User: What catches the eye on this target is a tryptophan on a helix, with a cluster of acidic side chains close by. The target is phosphoribosylanthranilate isomerase from Micromonosporaceae, an enzyme of tryptophan biosynthesis.
Its sequence is: MTTKTVKVDRVRSAAEAASLEAHGADIIGVCIDPDPRFADDRTITVETAVEIRKALRGTPLALAMNLHADPADVLRVVAAVGVEWVQTITTAIPPHPVRLALRGAGIGIIYASIDISHDDDPSWVFSRYDAEPDINAAMFQVEVLTEYANSWAFLRDSSPEYEEEFQIEDLDELAQSRPVLTSLDVSPDNLDEILARLPHVRGLSMTLGEQPTRGDVRFHALPRILQVLEALQ
The binder is an 87-residue minibinder, which starts as: SRNELYELEGVSKVQALRRFREIASDVPFAERRAALRALAERLYELDDPALRVTFRIVGGRLRARLRGRDVYGFERDIEVDLDLELP

The predicted pose of the binder on its target:
């Protein structure tokens, strides 16, 4: 059995974090102080992030935050919370000085919100990260076919009808050269097939939210996430 | 439609690209993909979480205007001729 990483993002309380840890989540993600245009009811304070950190007995924490700031300010927040990774909120690549400062501190960057649409060229998905020096990527989180509620069924059943469409095999090939977490419409019913068809993905990412607050991220309700975590055991 | 205007406020690069796909959905697949890549390359000259993007169709011909901060923090106003005819 292949061991896959399961990351759950936008956790907003110590109780939620503890429950997800108890159900086997491998990485807990939280979002603090984003650009106000992206804030929502699951954006938390540094104080709450610290409370979540303390409630976790051994599960690593990733911190989504505004990375377009003075490197010293970014490092101060990272140190106050005590995280293993920072995470991008959008597809914007953090300024080079921030990337260097994080590397110097031993903090990796998770590049999230990377959208893959049904007609994207696979070679383009990571090209701009490949073009940047000192990208310092710990993981990439890809959002696959967010335009479709049934994204897995579309990839499995519709995409193969057209050779030029993005294919399941393209996603798996992208994951062979770099650590990829994929955000699909994962459920207990499709979980085994997803994992079997994507042997090279590092794992799955699932973002908490009862209602969509942005169009470039797939959201899952907590009960669905818990069902997926239970099915993995 | 041969003359249309779409204005996006406060959008990410990904959201702008998705809107382009919707606008150009009737264009042949390979041609749409090429134009999408050209648009994306210009969008990634910007480093702004909240872009202003205008898609303008005049006489069936699609153009884009991209406004936001670049990687140096300067406001930019980029016009892109996508060389794309909409039916």
């Amino acid at each position: 059995m292949t061991t896959k990483t399961v990351k759950v993002d936008r956790v907003r309380s110590a109780a939620e974090a503890a429950s997800l840890e108890a159900h086997g989540a491998d990485i807990i993600g939280v979002c603090i102080d984003p650009d106000p245009r992206f804030a929502d009811d699951r954006t938390i304070t540094v104080e709450t992030a610290v409370e979540i950190r303390k409630a976790l007995r051994g599960t690593p924490l990733a911190l989504a935050m505004n990375l377009h700031a003075d490197p010293a300010d970014v490092l101060r927040v990272v140190a106050a919370v005590g995280v293993e990774w920072v995470q991008t909120i959008t597809t914007a690549i953090p300024p080079h000085p921030v990337r260097l400062a994080l590397r110097g501190a031993g903090i990796g960057i998770i590049y999230a919100s990377i959208d893959i649409s049904h007609d994207d060229d696979p070679s383009w998905v990571f090209s701009r990260y490949d073009a940047e020096p000192d990208i310092n990527a710990a993981m990439f989180q890809v959002e696959v076919l967010t335009e479709y509620a049934n994204s897995w069924a579309f990839l499995r059943d519709s995409s193969p009808e057209y050779e030029e469409e993005f294919q399941i095999e393209d996603l798996d090939e992208l994951a062979q050269s770099r650590p990829v977490l994929t955000s699909l419409d994962v459920s207990p019913d499709n979980l085994d097939e997803i994992l079997a068809r994507l042997p090279h993905v590092r794992g799955l990412s699932m973002t908490l939210g009862e209602q969509p607050t942005r169009g470039d991220v797939r959201f899952h309700a907590l009960p669905r996430i818990l069902q997926v975590l239970e099915a993995l055991q | 439609s041969r003359n249309e205007l779409y204005e996006l406020e406060g959008v990410s690069k990904v959201q702008a690209l998705r809107r382009f796909r919707e606008i150009a959905s009737d264009v042949p697949f390979a041609e749409r993909r090429a134009a999408l890549r050209a648009l994306a390359e210009r969008l990634y000259e910007l480093d702004d979480p909240a872009l202003r993007v205008t898609f303008r169709i005049v006489g069936g011909r699609l153009r884009a205007r991209l406004r936001g901060r670049d990687v140096y923090g300067f406001e930019r106003d980029i016009e892109v001729d996508l060389d794309l005819e909409l039916p």
What is known about how the two fit together?

Model: The tryptophan is the target's Trp124, and the acids around it include Asp115, Asp119, Asp120, Glu164 and Glu165. The model finds no reliable placement for the starting binder. All structures here are predicted, and each edit's effect comes from comparing the interface scores a prediction model gives, not from an experiment.

User: Take the binder's second helix first. What does Ala40→Arg do?

Model: Predicted affinity increases greatly, and Arg40 is carried forward. The start offers no trustworthy contacts for comparison, but in the mutant Arg40 forms salt bridges with the target's Asp115 and Asp120, hydrogen-bonds to the backbone of Asp115 and lies against Trp124. A likely reason is charge: alanine has none to offer two acids, while arginine brings a positive one.

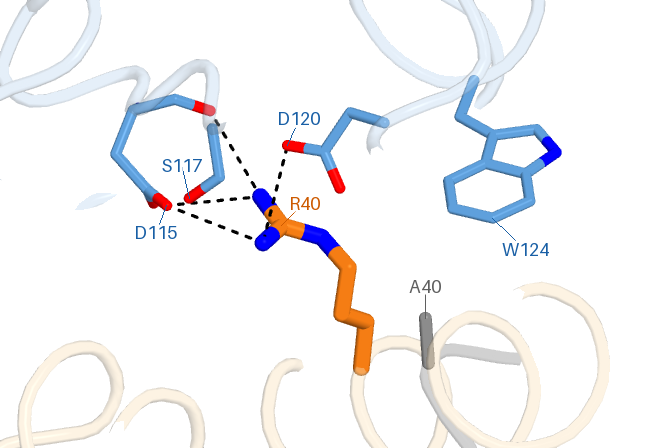
Ala40→Arg near the target's Asp115, Ser117, Asp120 and Trp124, with the old side chain in gray, the new one in orange and target residues in blue. These views use one predicted model apiece and draw its polar contacts as dashes; the description keeps to bonds found in a majority of the models.

User: On the first helix, Lys13 hydrogen-bonds to the target's Thr91. What about Lys13→Met?

Model: The mutant scores above the running best, so Met13 is kept. Met13 has no lasting contact with the target, and the bond to Thr91 is gone. Elsewhere, the binder's Arg40 gains a hydrogen bond to Ser117 and gives up the one to the backbone of Asp115. The contacts don't clearly explain the gain; they suggest only that the lysine's bond was dispensable.

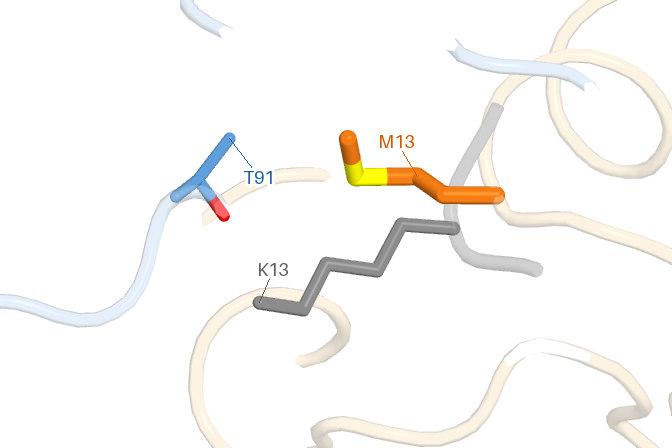
Lys13→Met, with the target's Thr91.

User: Further along that helix, Arg19 has no steady contact with the target. Does Arg19→Phe change anything?

Model: Predicted affinity is essentially unchanged, and Arg19 stays. Phe19 finds no steady partner on the target either, which probably accounts for the flat result. The one recorded difference is that the neighbouring Arg21 no longer rests against the target's His118.

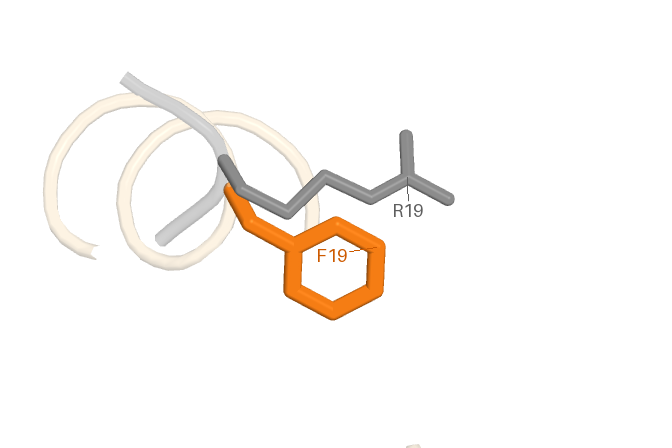
Arg19→Phe, where no target residue is close enough to be drawn.

User: Now three edits together: Leu36→Ala/Leu66→Ile/Asp77→Glu. Only Leu36, on the second helix, touches the target, at Asp119.

Model: This mutant scores above the running best, and all three edits are carried forward. Ala36 no longer reaches Asp119, and positions 66 and 77, both on strands, have no steady target contact before or after. Val14 moves from Gly215 to Asp115, while Arg21 loses His118 and Tyr72 loses His68. Leucine is a poor chemical match for an acid, so giving up that contact may cost little, but the gain can't be assigned to any one edit.

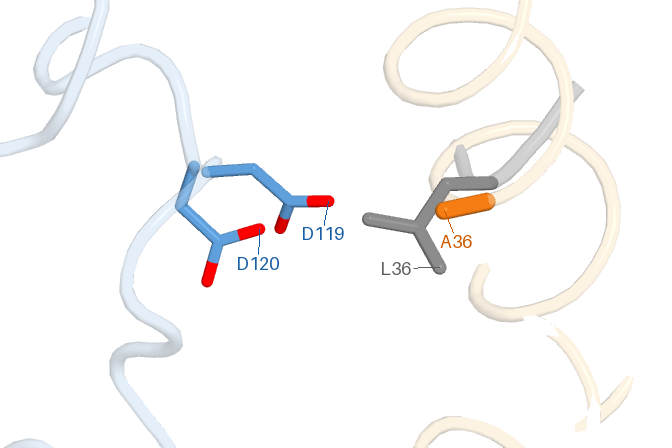
Leu36→Ala, with the target's Asp119 and Asp120.

User: Phe29, at the start of the second helix, sits against the target's Asp119, Glu164 and Glu165. What if it becomes leucine, Phe29→Leu?

Model: Predicted affinity decreases, so Phe29 stays. Leu29 keeps only Glu164. Asp48 does pick up a salt bridge with the target's Arg37, but that doesn't offset the loss. The smaller, non-aromatic side chain probably covers too little of this patch.

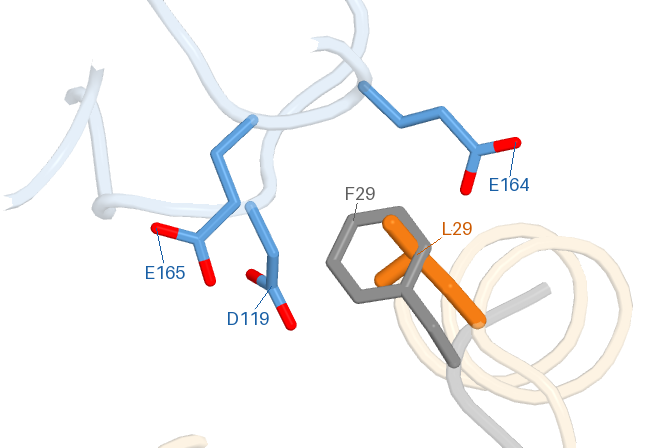
Phe29→Leu, with the target's Asp119, Glu164 and Glu165.

User: On the third strand, the binder's Arg69 lies against the target's Arg37, positive next to positive. How does Arg69→Lys fare?

Model: It matches the running best, and Arg69 is retained. Lys69 still lies against the target's Arg37. Since lysine is also positively charged, the edit presumably leaves the awkward pairing much as it was.

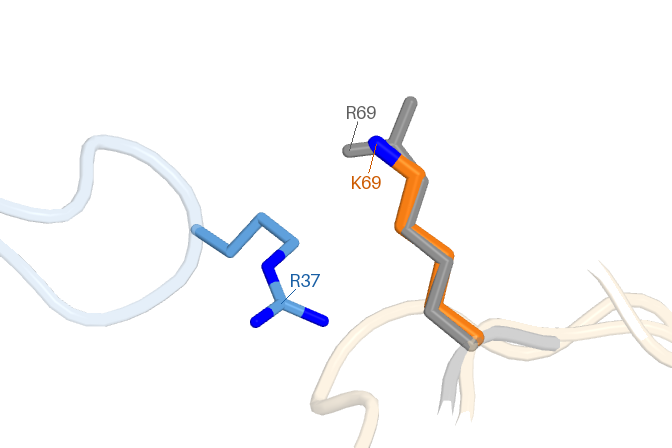
Arg69→Lys, with the target's Arg37.

User: Asp48, in a loop, only grazes the target's Arg37 and Phe38. Would a longer acid, Asp48→Glu, do better or worse?

Model: Worse: the mutant falls below the running best, and Asp48 remains. Glu48 does form a salt bridge with the target's Arg37, as its charge and extra length would allow. Meanwhile, Arg21 loses its hydrogen bond to Ser117. That loss may contribute, though the contacts don't settle why the new salt bridge fails to help.

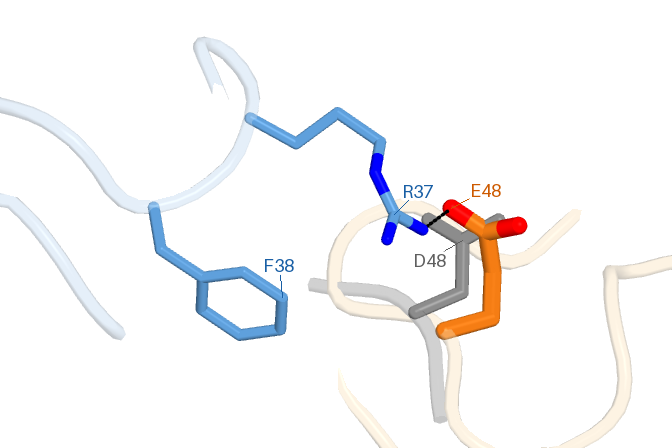
Asp48→Glu, with the target's Arg37 and Phe38.

User: The binder's Arg33, on the second helix, touches Asp119 and Trp124 and hydrogen-bonds to the backbone of Glu164. What does Arg33→Gln do?

Model: Almost nothing to predicted affinity, and Arg33 stays. Gln33 trades those contacts for a hydrogen bond to the backbone of Asp119. Nearby, Asp48 gains a salt bridge with the target's Arg37, while Asp47 leaves Phe38. One polar contact seems to stand in for another, so a full positive charge may not be essential here.

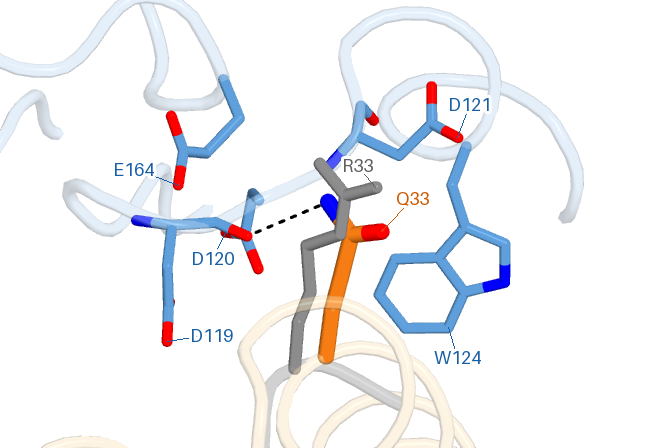
Arg33→Gln, with the target's Asp119, Asp120, Asp121, Trp124 and Glu164.

User: Next, Ser12→Ile/Arg18→Val/Phe29→Leu. Ser12 touches Gly215, Arg18 makes only marginal contact with Glu147, and Phe29 is as before.

Model: Predicted affinity decreases sharply, and none of the three is kept. Ile12 reaches Arg214, Gly215 and Asp216, Val18 is as marginal as Arg18 was, and Leu29 loses Glu165. Other binder arginines gain contacts: Arg32 a salt bridge with Asp119, Arg33 a hydrogen bond to the backbone of Asp120, and Arg40 a place against Trp124, which Arg33 leaves. Phe29→Leu lowered the score by itself, so it may contribute, but the rest of the drop can't be divided up.

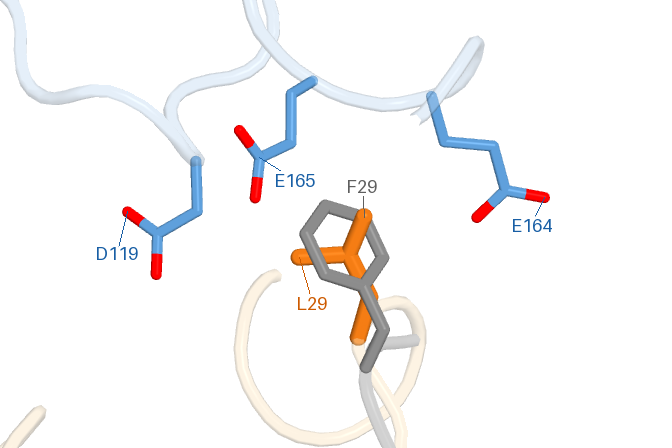
Phe29→Leu from the triple edit, with the target's Asp119, Glu164 and Glu165.

User: Lysine could answer the glutamates near position 29. What of Phe29→Lys/Arg37→Val/Val71→Tyr? The binder's Arg37 lies against Trp124, and Val71 against His68.

Model: The mutant scores far below the running best, and all three edits are dropped. The model no longer places the binder reliably, so there are no new contacts to read. Lysine's charge should suit the glutamates, yet it brings no aromatic ring, which may matter at position 29. With three edits at once, the blame stays shared.

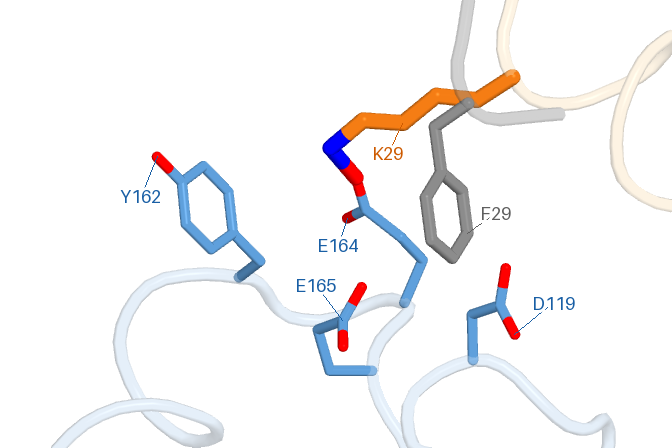
Phe29→Lys, with the target's Asp119, Tyr162, Glu164 and Glu165.

User: Beside Val71, Tyr72 just reaches the target's Pro95. Does a larger ring, Tyr72→Trp, matter?

Model: The score hardly moves, so Tyr72 stays. Trp72 rests against both His68 and Pro95, as its larger aromatic surface allows. That added contact brings no predicted benefit, and the contacts don't show why.

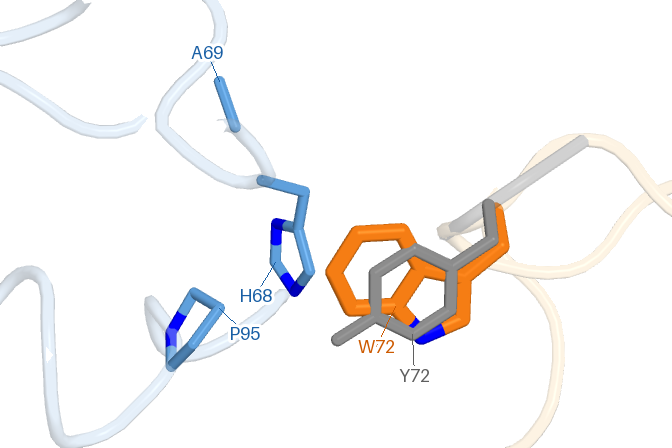
Tyr72→Trp, with the target's His68, Ala69 and Pro95.

User: Another combination: Met13→Leu/Phe29→Met/Asp48→Asn. Met13 and Asp48 both make only light contact.

Model: Predicted affinity decreases by a large margin, and the running best keeps all three original residues. Met29 holds only Glu164, Leu13 grazes Asp115, and Asn48 grazes the target's Arg37 but not Phe38. Asp47 turns from Phe38 to Thr91, where it gains hydrogen bonds, and Ser12 loses Gly215. Methionine lacks phenylalanine's ring, a plausible part of the problem, but the edits aren't separated.

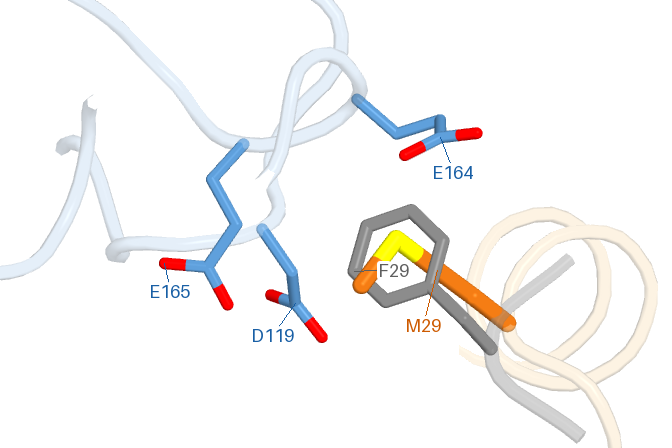
Phe29→Met, with the target's Asp119, Glu164 and Glu165.

User: Then keep the ring and add a hydroxyl: Phe29→Tyr?

Model: Predicted affinity decreases, and Phe29 stays. Tyr29 keeps all three of phenylalanine's neighbours and even adds a hydrogen bond to Glu165. Elsewhere, Tyr72 gains His68, but Arg21 loses its hydrogen bond to Ser117 and Arg33 its bond to the backbone of Glu164. Those losses may outweigh the gains, though the contacts at position 29 alone would not predict this.

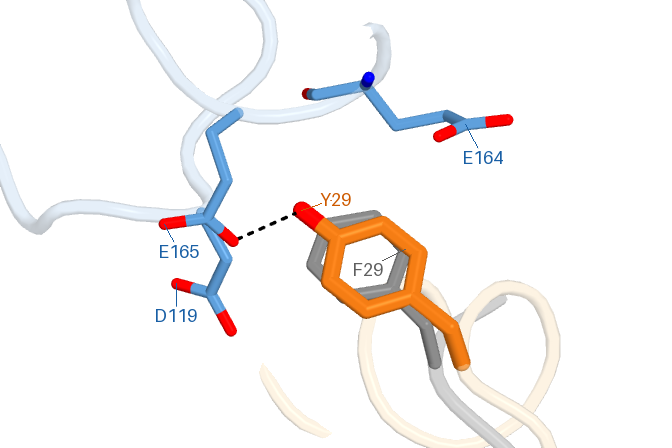
Phe29→Tyr, with the target's Asp119, Glu164 and Glu165.

User: Back on the first helix, what about Arg18→Phe, beside Glu147?

Model: This one scores above the running best, and Phe18 is carried forward. Where Arg18 made only slight contact with Glu147, Phe18 sits firmly against Glu147 and Tyr148. Val14 also reaches Glu147, Ser12 hydrogen-bonds to the backbone of Gly215, and Tyr72 meets His68. An aromatic side chain next to Tyr148 is a reasonable match, which may explain part of the gain.

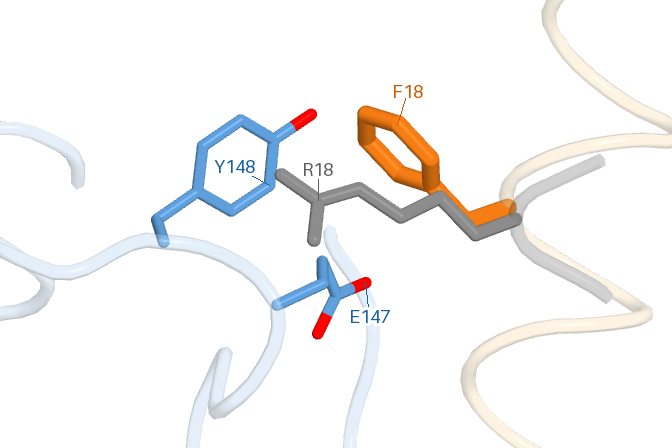
Arg18→Phe, with the target's Glu147 and Tyr148.

User: With Phe18 in place, how does Phe29→Leu look?

Model: It again scores below the running best, so Phe29 remains. Leu29 keeps Glu164 but loses Asp119 and Glu165. Arg33 shifts from Trp124 to Asp121, Arg40 gains a hydrogen bond to Ser117, and Val14 loses Glu147. As before, leucine's smaller surface is the likely weakness.

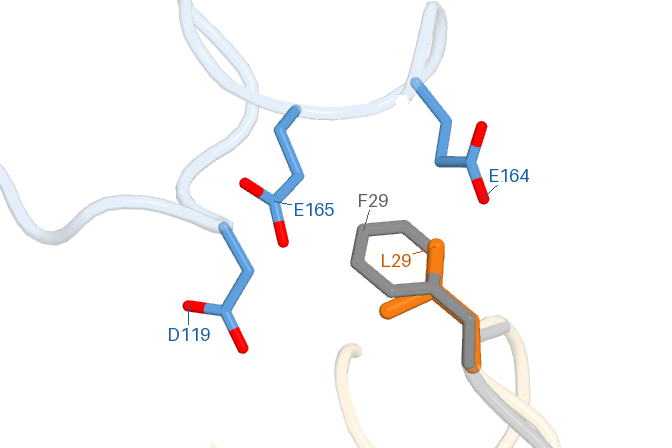
Phe29→Leu in the design carrying Phe18, with the target's Asp119, Glu164 and Glu165.

User: Gln15, on the first helix, rests against Gly215. What does adding a negative charge do, Gln15→Glu?

Model: No real change in predicted affinity, and Gln15 stays. Glu15 rests against Gly215 just as glutamine did, though Ser12 loses its hydrogen bond to that residue's backbone. The two side chains are similar in size, and glycine has no side-chain charge to respond to the new one.

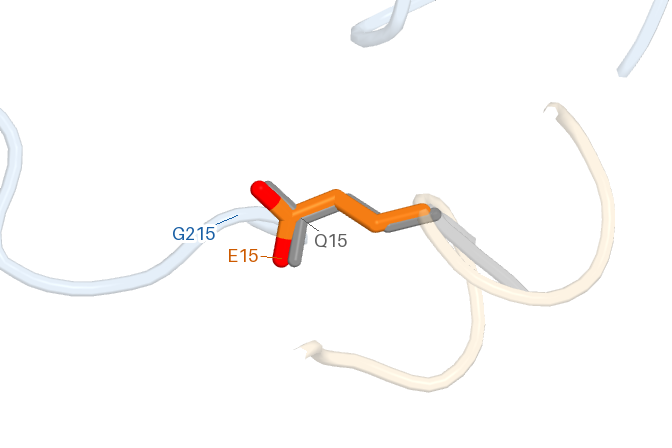
Gln15→Glu, with the target's Gly215.

User: Could an aromatic residue replace the arginine at position 40? Try Arg40→Tyr.

Model: Predicted affinity decreases, and Arg40 stays. Its salt bridges with Asp115 and Asp120 vanish, leaving Tyr40 in slight contact with the target's Arg128. Arg21 picks up a salt bridge with Asp120 and Ser12 meets Asp216, but Val14 loses Glu147. Tyrosine has no positive charge for the two acids, the probable reason for the drop.

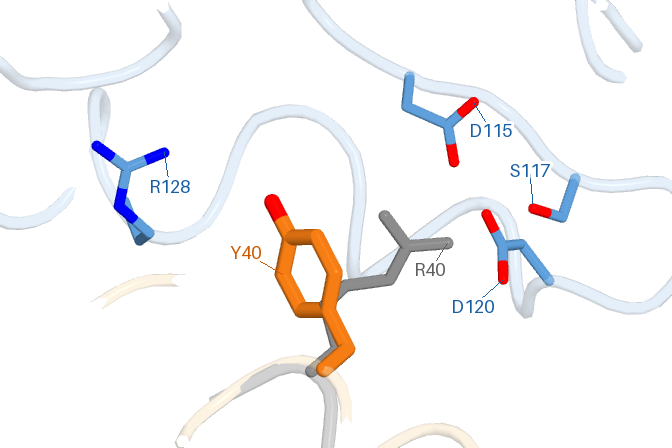
Arg40→Tyr, with the target's Asp115, Ser117, Asp120 and Arg128.

User: Finally, Ser1→Gly/Val14→Ala/Phe18→Arg. Ser1 has no steady target contact, while Val14 touches Asp115, Glu147 and Asp216.

Model: The mutant scores far below the running best, and none of it is kept. Ala14 holds only Asp216, Arg18 keeps Glu147 but loses Tyr148, and Ser12 loses its hydrogen bond to the backbone of Gly215. Smaller contact surfaces at 14 and 18 probably both hurt, but their shares can't be separated.

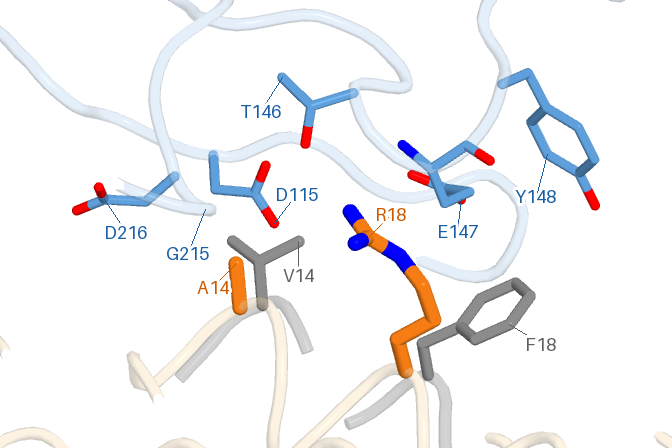
Val14→Ala/Phe18→Arg, with the target's Asp115, Thr146, Glu147, Tyr148, Gly215 and Asp216.

User: Which design is the overall best, then?

Model: It is the one carrying Met13, Phe18, Ala36, Arg40, Ile66 and Glu77, and it scores far above the start, with a confidently predicted interface.
Its sequence is: SRNELYELEGVSMVQALFRFREIASDVPFAERRAAARALRERLYELDDPALRVTFRIVGGRLRARIRGRDVYGFEREIEVDLDLELP

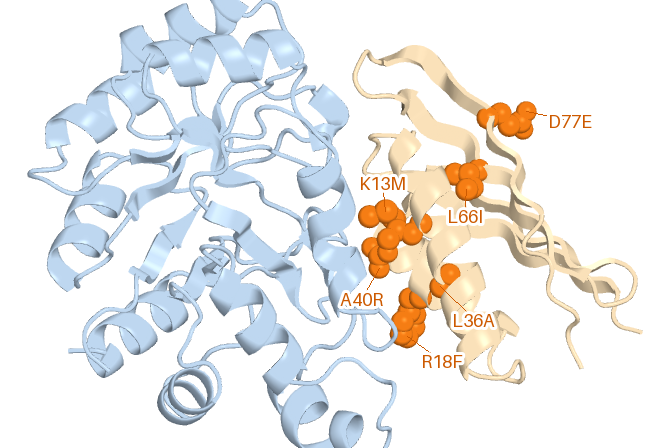
The whole final complex, target in pale blue and binder in pale orange, with the side chains that differ from the start as orange spheres.

User: So what does this target want from a binder?

Model: The predictions favor two helices carrying most of the interface. Position 40 needs a positive charge for Asp115 and Asp120; neither alanine nor tyrosine supplies it. Position 29 wants phenylalanine itself: leucine and tyrosine each score lower alone, and lysine and methionine appear only in combinations that fail badly. Position 18 favors phenylalanine against Glu147 and Tyr148, and Val14 beside it looks worth keeping, though alanine there was tried only alongside other edits.

Some positions are tolerant: 15, 19, 33, 69 and 72 each accept the single swap tried. At 13, methionine beats lysine for reasons the contacts leave open. Avoid trimming the ring at 29, removing the charge at 40, or assuming that an extra contact helps: Asp48→Glu gains a salt bridge and Phe29→Tyr a hydrogen bond, yet both lower the predicted affinity.